# A minibinder on the strands and loops of a DUF2948 protein

The surface we are looking at belongs to a DUF2948 domain-containing protein from Alphaproteobacteria. It offers a strand edge, a loop with polar and acidic side chains, and patches of hydrophobic residues. Our 94-residue minibinder covers it with a short N-terminal strand, the loop that follows, and several helices.

Here is the target sequence: MKSNNVIKKKSNEENDYNFKRLKLKFLEKNDLKIFSSLCQDGIFSINEMIFDHNEKSFIATFSRFCWEFVDKGIKENKYFRVVSGIRVYNVKNIKYENLKNIDSSKFINLLSVDINKNNLILNFSSDITIKLLIGKIKIFLDDLDMPWPTGKKPFHK

And here is the starting binder: QRERLAPEASLEELLASFLESLGLEPPDLDDPDSLVTRAAGFAFLVGMFLPDDPRREEAEEGLRESVEAARAKGASDDEITRRLAALIEAFARR

Backbone model:
């Protein structure tokens, strides 16, 4: 089908970076700084935030900025994003701030992940927070597709 | 059983939010640049849906239709590819 050629086209630049999909587990408190850093400035669809009642898991998909390639990318002005998913297991309860009053079609940026006792706190743009009351820490981060290029690094203040 | 944290939005609502985040007006369907913009929105949304979400197939069809319409109005495949990449890049900058 001819329309697929536009999306399937890979650049030589992607091959030069030897891309590997991330498939990472975060199982203890010391892992959470890494998880937060890898997901920082990820673009999340509010509409794609899901709780799976059978697994007791929170699921979200997002456009992850590929921070692991940024040092090479600065020299070549080449940055990448990839569609990724997170799944947080052992979720007992979910609370959110400012989410109920926002248009569910909106996209928001993850700013940081914190933990306070058993509350995993996802801090988003627009003053949105999601608090997951968890048991044992068990978080998966999976890249679901191949990275695509972007011309700019996210701006941090 | 899966439960959304927020009310389900339609594919067209999600597309409109994507374009709004880029500061773009709703696309003029007679304009090939607008059709490429619409295609970029659908391509982004395809990646965001879980594999078994019925809206994923709908977004794939919207992408296909937008690309075909852009071609019919004179856009080349190389131009469409470059423009899609640039529009996704602009979204990432916000």
């Amino acid at each position: 089908m001819k329309s697929n050629n536009v999306i399937k086209k890979k650049s030589n630049e992607e091959n030069d970076y030897n891309f590997k999909r991330l498939k990472l587990k975060f199982l203890e408190k010391n892992d959470l700084k890494i998880f937060s850093s890898l997901c920082q400035d990820g673009i999340f669809s509010i509409n794609e935030m899901i709780f799976d009642h059978n697994e007791k898991s929170f699921i979200a998909t997002f456009s992850r900025f590929c921070w692991e390639f940024v040092d090479k990318g600065i020299k070549e002005n080449k940055y990448f994003r990839v569609v990724s998913g997170i799944r947080v297991y052992n979720v007992k309860n979910i609370k959110y701030e400012n989410l109920k009053n926002i248009d569910s079609s909106k996209f928001i940026n993850l700013l940081s992940v914190d933990i306070n006792k058993n509350n995993l706190i996802l801090n988003f743009s627009s003053d949105i927070t999601i608090k997951l009351l968890i048991g044992k820490i068990k978080i998966f981060l999976d890249d679901l597709d191949m990275p695509w290029p972007t011309g700019k690094k996210p701006f941090h203040k | 059983q899966r439960e959304r944290l927020a009310p389900e939005a339609s594919l067209e609502e999600l597309l409109a939010s994507f374009l709004e985040s880029l500061g773009l007006e709703p696309p003029d369907l007679d304009d090939p640049d607008s059709l490429v913009t619409r295609a970029a929105g659908f391509a982004f949304l395809v990646g965001m849906f879980l594999p078994d979400d019925p809206r994923r197939e709908e977004a794939e069809e919207g992408l296909r239709e937008s690309v075909e319409a852009a071609r019919a109005k004179g856009a080349s495949d190389d131009e469409i590819t470059r423009r899609l990449a640039a529009l996704i890049e602009a979204f990432a900058r916000r």

Every structure and binding outcome we discuss is computed rather than measured. Each mutant is built on the best design so far, which we call the baseline, and is compared with it.

## The helices and their connecting loops

We begin with two mutations in the binder, Leu50 to Arg and Leu63 to Phe, and the pair is predicted to boost binding. Leu50, in the loop after helix 2, only grazes the target's Ile50 and Thr61. Arginine, long and polar at the tip, hydrogen-bonds to Thr61 and lies against the target's Leu144. In helix 3, Leu63 just reaches the target's Ile7, whereas the larger phenylalanine rests on both Ile7 and Asn4.

Contacts shift elsewhere too: the binder's Leu14 picks up the target's Phe107, while its Glu20 loses a salt bridge to the target's Lys106. We cannot divide the credit between the mutations, and both enter the baseline.

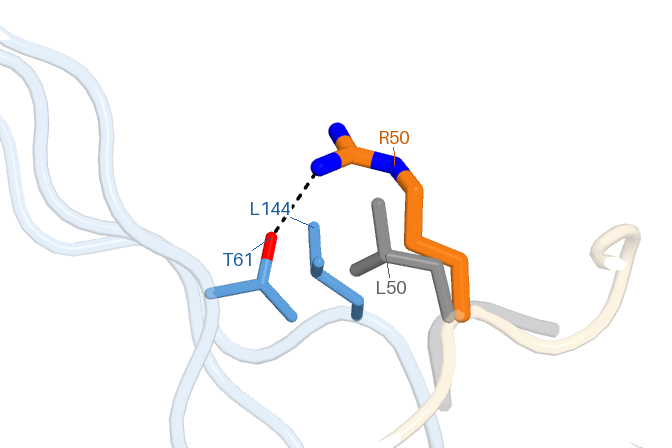
Leu50 to Arg beside the target's Thr61 and Leu144, with the old binder overlaid on the new pose, the old side chain gray, the new one orange and target residues blue. Throughout, dashed lines are the polar contacts of just the one model drawn; a bond that most other predictions lack is treated as absent in the text.

The next mutant combines Ala9 to Ser with Phe44 to Thr, and the calculation strongly disfavors it. In the baseline, Ala9 sits in the loop before helix 1, against the target's Asn47, and Phe44 reaches from helix 2 to the target's Ile43 and Phe107. The mutant has no reliable modelled placement. Trading an aromatic ring for a small polar group plausibly empties a hydrophobic contact, though the serine may contribute too.

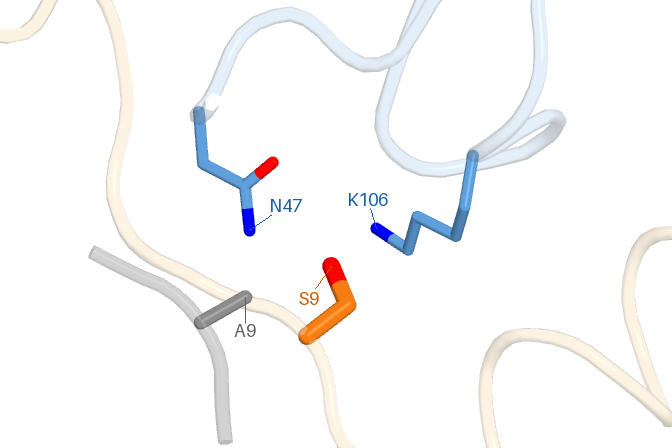
Ala9 to Ser, with the target's Asn47 and Lys106.

## The N-terminal strand and loop

With Arg4 to Asn, the binder is predicted to bind far more weakly. This strand arginine hydrogen-bonds to the backbone of the target's Asn47 and forms a salt bridge with its Glu48. Asparagine is shorter and neutral, so it likely cannot do both jobs, and the model no longer settles on a convincing complex.

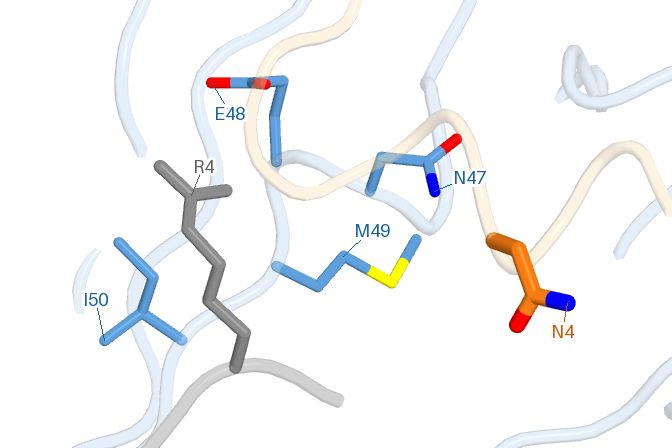
Arg4 to Asn overlaid on the earlier pose, with the target's Asn47, Glu48, Met49 and Ile50.

One residue along, Leu5 to Ile is inferior by the score. Leu5, just past the strand, makes a backbone hydrogen bond with the target's Met49 and nestles among Met49, Ile50, Phe58 and Tyr96. Isoleucine retains all of this except the contact with Ile50, and the binder's distant Arg94 also stops resting on the target's Phe107. The two side chains are isomers, so the inference is that shape matters here, with branching next to the backbone fitting less well.

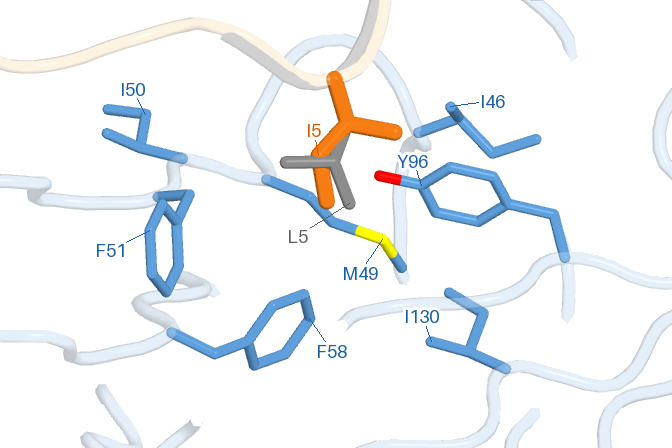
Leu5 to Ile among target residues including Met49, Ile50, Phe58 and Tyr96.

## The C-terminal helix

Ala92 to Glu is predicted to boost binding greatly. In the baseline, this alanine in helix 4 has no consistent contact with the target. Glutamate reaches across to form a salt bridge with the target's Arg81 and a hydrogen bond with its Thr150, and a carboxylate suits both partners. The binder's Leu5 also gains contact with the target's Ile46, as do its Ala9 and Leu14 with the target's Lys106. We carry Glu92 forward.

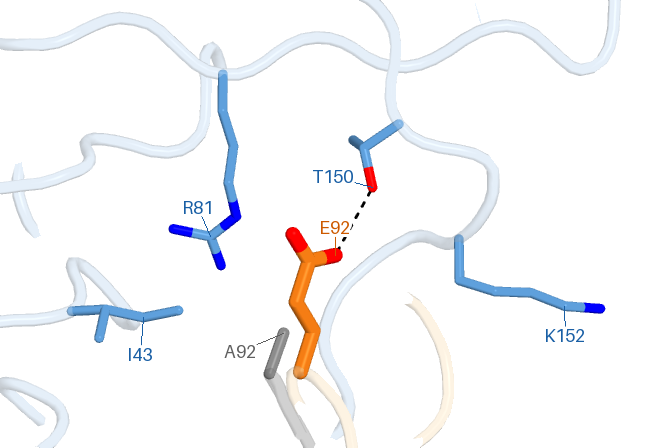
Ala92 to Glu, with the target's Ile43, Arg81, Thr150 and Lys152.

## Back to the N-terminal strand and loop

Now take Leu5 to Ala, which is heavily disfavored by the calculation. Leucine at this stage touches the target's Ile46, Met49, Ile50 and Phe58; with alanine, no dependable pose emerges. Alanine could still offer the backbone hydrogen bond to Met49, so the missing hydrophobic bulk is the likely cause. Together with the isoleucine mutant, this suggests that both size and shape count.

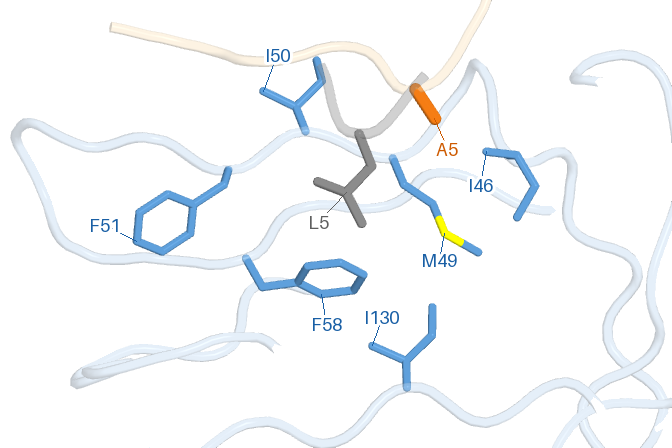
Leu5 to Ala, with target residues including Ile46, Met49, Ile50 and Phe58.

Changing Pro7 to Phe is predicted to diminish binding sharply. The backbone of this loop proline hydrogen-bonds to the target's Asn47, and the mutant cannot be placed with confidence. Phenylalanine has a backbone carbonyl too, so that contact alone does not explain the result. Proline may hold the loop in a useful shape.

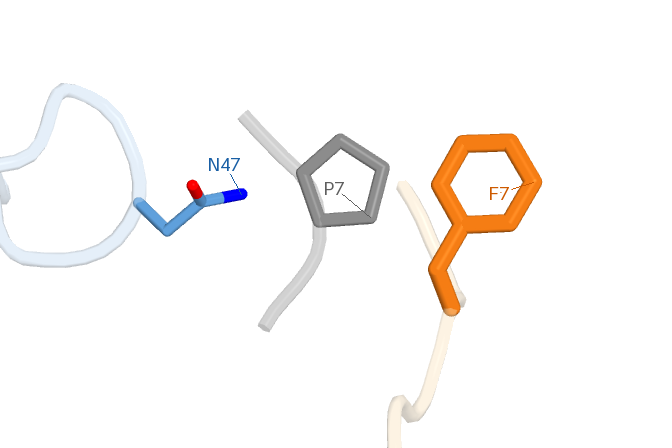
Pro7 to Phe overlaid on the earlier pose, beside the target's Asn47.

Pairing Arg4 to Lys with Pro7 to Asn gives a mutant that is far inferior by the score. Both original residues engage the target's Asn47, Arg4 also pairs with its Glu48, and the mutant's pose is uncertain. Lysine keeps the positive charge but lacks arginine's broad hydrogen-bonding head. Since the proline goes at the same time, we cannot tell whether lysine alone would serve.

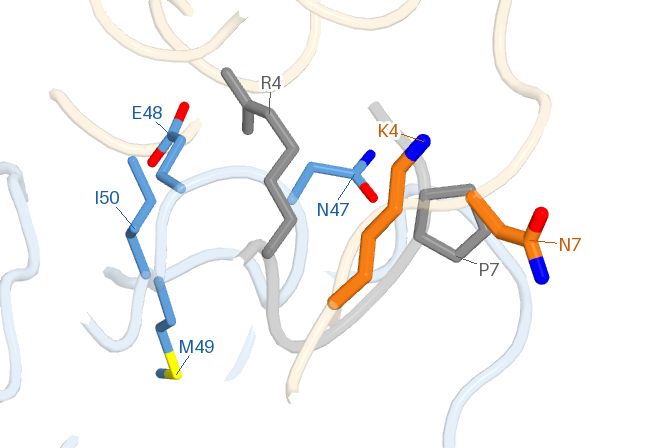
Arg4 to Lys and Pro7 to Asn, with the target's Asn47, Glu48, Met49 and Ile50.

## The first helix

For Leu14 to Met, the prediction is tighter binding. Leucine, in helix 1, touches the target's Lys106 and Phe107, while methionine touches only Phe107. The binder also gives up Leu5's contact with the target's Ile46, and the contacts of Ala9 and Ser17 with the target's Lys106. These losses do not explain a gain, though a flexible, sulfur-containing chain may sit more comfortably against the aromatic ring. Met14 joins the baseline.

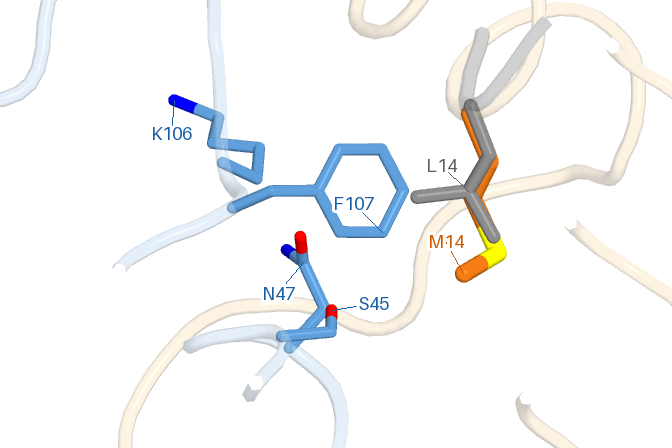
Leu14 to Met, with the target's Ser45, Asn47, Lys106 and Phe107.

## The strand region and the helices together

Gln1 to Glu with Glu92 to Ala is predicted to bind much more weakly. The binder's first residue keeps its backbone hydrogen bond to the target's His53, and as glutamate also leans on that residue. Ala92, however, gives up the target's Arg81 and Thr150 and merely brushes its Asn109. The binder's Pro7 loses its bond to the target's Asn47 as well. Having seen position 92 changed alone, we can suspect the reversion, although Glu1 is never tested separately.

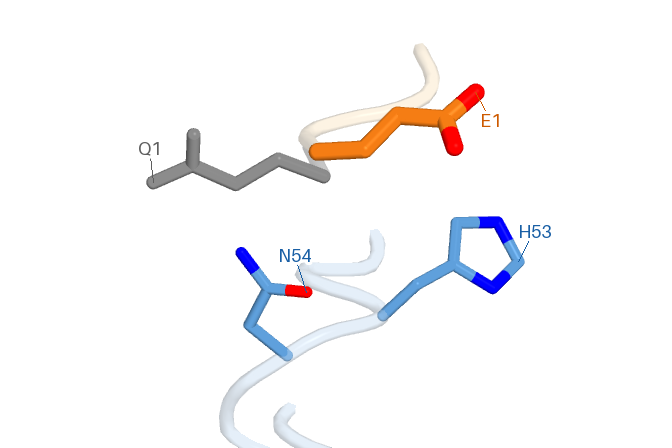
Gln1 to Glu, with the target's His53 and Asn54.

The calculation strongly disfavors Arg4 to Asn combined with Glu89 to Met. In the baseline, Arg4 holds the target's Asn47 and Glu48, and Glu89, in helix 4, lies against the target's Lys152. No trustworthy complex is found for the mutant. Asn4 has that effect by itself, so we learn only that Met89 does not rescue it.

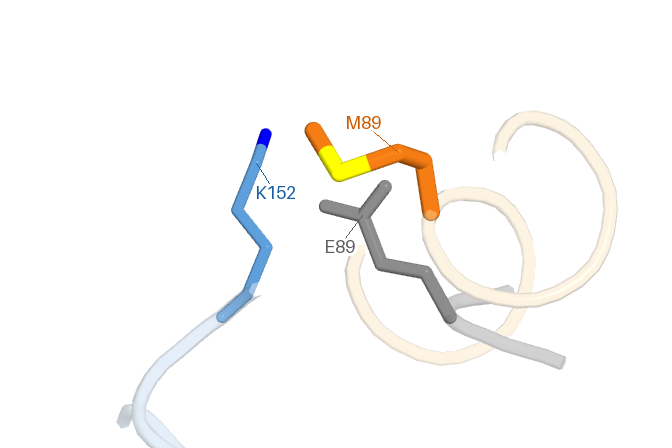
Glu89 to Met overlaid on the earlier pose, beside the target's Lys152.

Arg4 to Leu together with Glu20 to Val is predicted to diminish binding severely, and again the pose is unresolved. Glu20, in helix 1, has no persistent target contact at this stage. Leucine can supply neither Arg4's salt bridge to the target's Glu48 nor its side-chain hydrogen bonding. That makes position 4 the likelier cause, though valine is also less at home in a helix than glutamate.

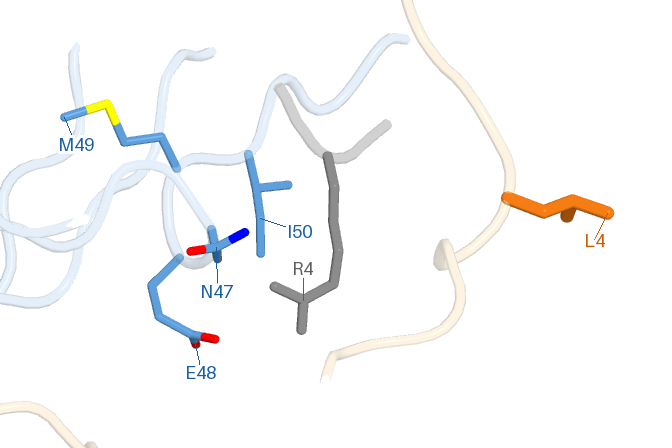
Arg4 to Leu overlaid on the earlier pose, with the target's Asn47, Glu48, Met49 and Ile50.

Within the strand, Arg2 to Gln plus Glu3 to Ile comes out far inferior by the score. Glutamine still lies on the target's Ile50 and Asp52, but the salt bridge to Asp52 becomes a neutral hydrogen bond. It also removes a like-charge approach to the target's Arg87, evidently without enough benefit. Isoleucine keeps Glu3's backbone pairing with the target's Phe51, but only rests on His53, where glutamate makes a hydrogen bond.

Farther off, the binder's Pro7 and Ala9 release the target's Asn47, and its Arg94 releases the target's Asn109. Backbone pairing alone appears insufficient, but we cannot single out either mutation.

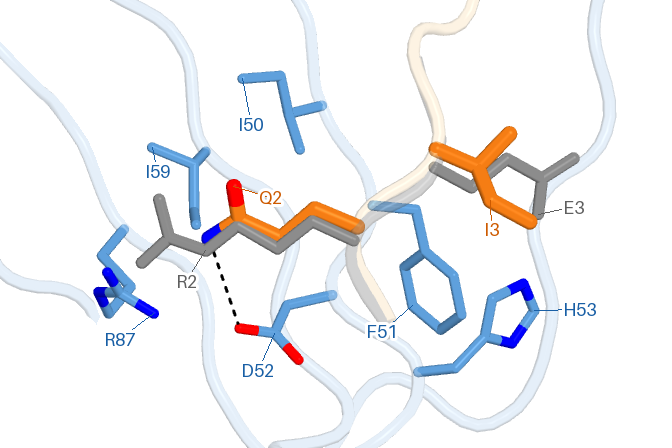
Arg2 to Gln and Glu3 to Ile, with the target's Ile50, Phe51, Asp52, His53 and Arg87.

In helix 1, Met14 to Arg is disfavored by the calculation. Arginine leaves the target's Phe107 for a salt bridge with its Glu48, and the binder's Ala9 loses contact with the target's Asn47. The binder's Arg4 already pairs with Glu48, so another charge may add less than the hydrophobic contact that leucine and methionine both provide.

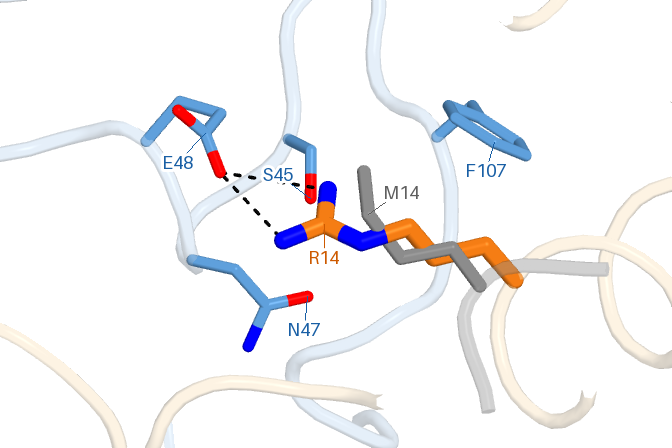
Met14 to Arg, with the target's Ser45, Asn47, Glu48 and Phe107.

With Arg4 to Trp and Gly47 to Leu, predicted binding is far weaker, and the model finds no secure placement. Tryptophan cannot replace Arg4's salt bridge to the target's Glu48. The binder's Gly47, in helix 2, just skims the target's Ser63, Val83 and Trp148, so leucine might crowd that spot. The two effects cannot be separated.

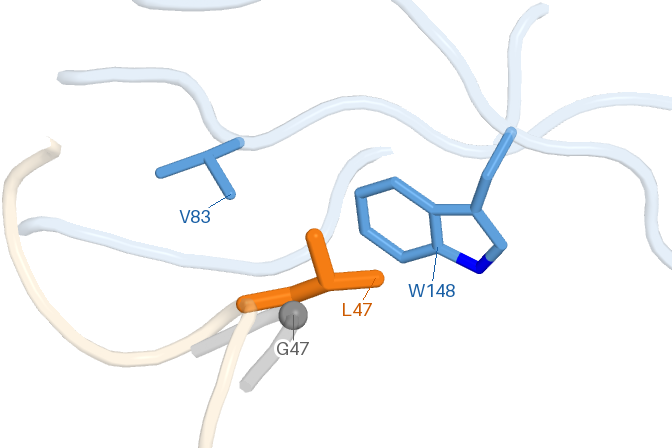
Gly47 to Leu overlaid on the earlier pose, with the target's Val83 and Trp148.

## What this target wants from a binder

The best design carries Leu14 to Met, Leu50 to Arg, Leu63 to Phe and Ala92 to Glu. It is far superior to the start by the score, and its interface is predicted with confidence.

Here is its sequence: QRERLAPEASLEEMLASFLESLGLEPPDLDDPDSLVTRAAGFAFLVGMFRPDDPRREEAEEGFRESVEAARAKGASDDEITRRLAALIEAFERR

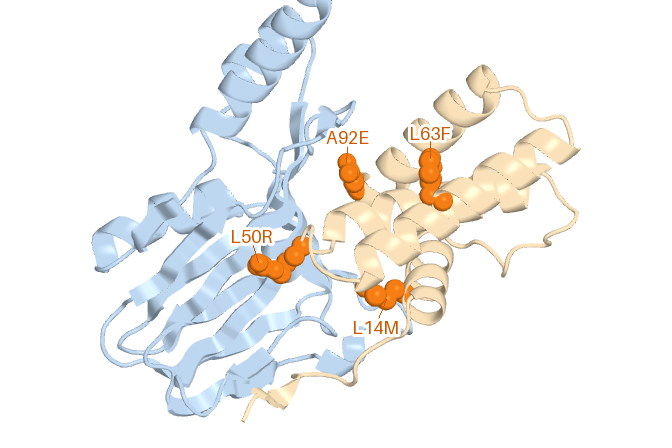
The final complex, with the target pale blue, the binder pale orange and side chains that differ from the start as orange spheres.

The predictions favor an N-terminal segment whose backbone pairs with the target's Met49, Phe51 and His53. Along it, they favor arginine at binder position 4 for the target's Asn47 and Glu48, leucine at 5 for the hydrophobic cluster around the target's Phe58, and proline at 7. The charged Arg2 and Glu3 are supported as a pair.

On the helices, they favor glutamate at binder position 92, facing the target's Arg81 and Thr150. They also favor hydrophobic side chains against the target's Phe107: methionine at 14 and, less certainly, phenylalanine at 44. The binder's Arg50 and Phe63 are supported only jointly, and Phe63 shows no steady contact in the final model.

The calculations argue against giving up Arg4 or Pro7, shrinking or reshaping Leu5, and returning position 92 to alanine. They also warn against trading the hydrophobic contact at position 14 for a salt bridge to a partner that is already engaged.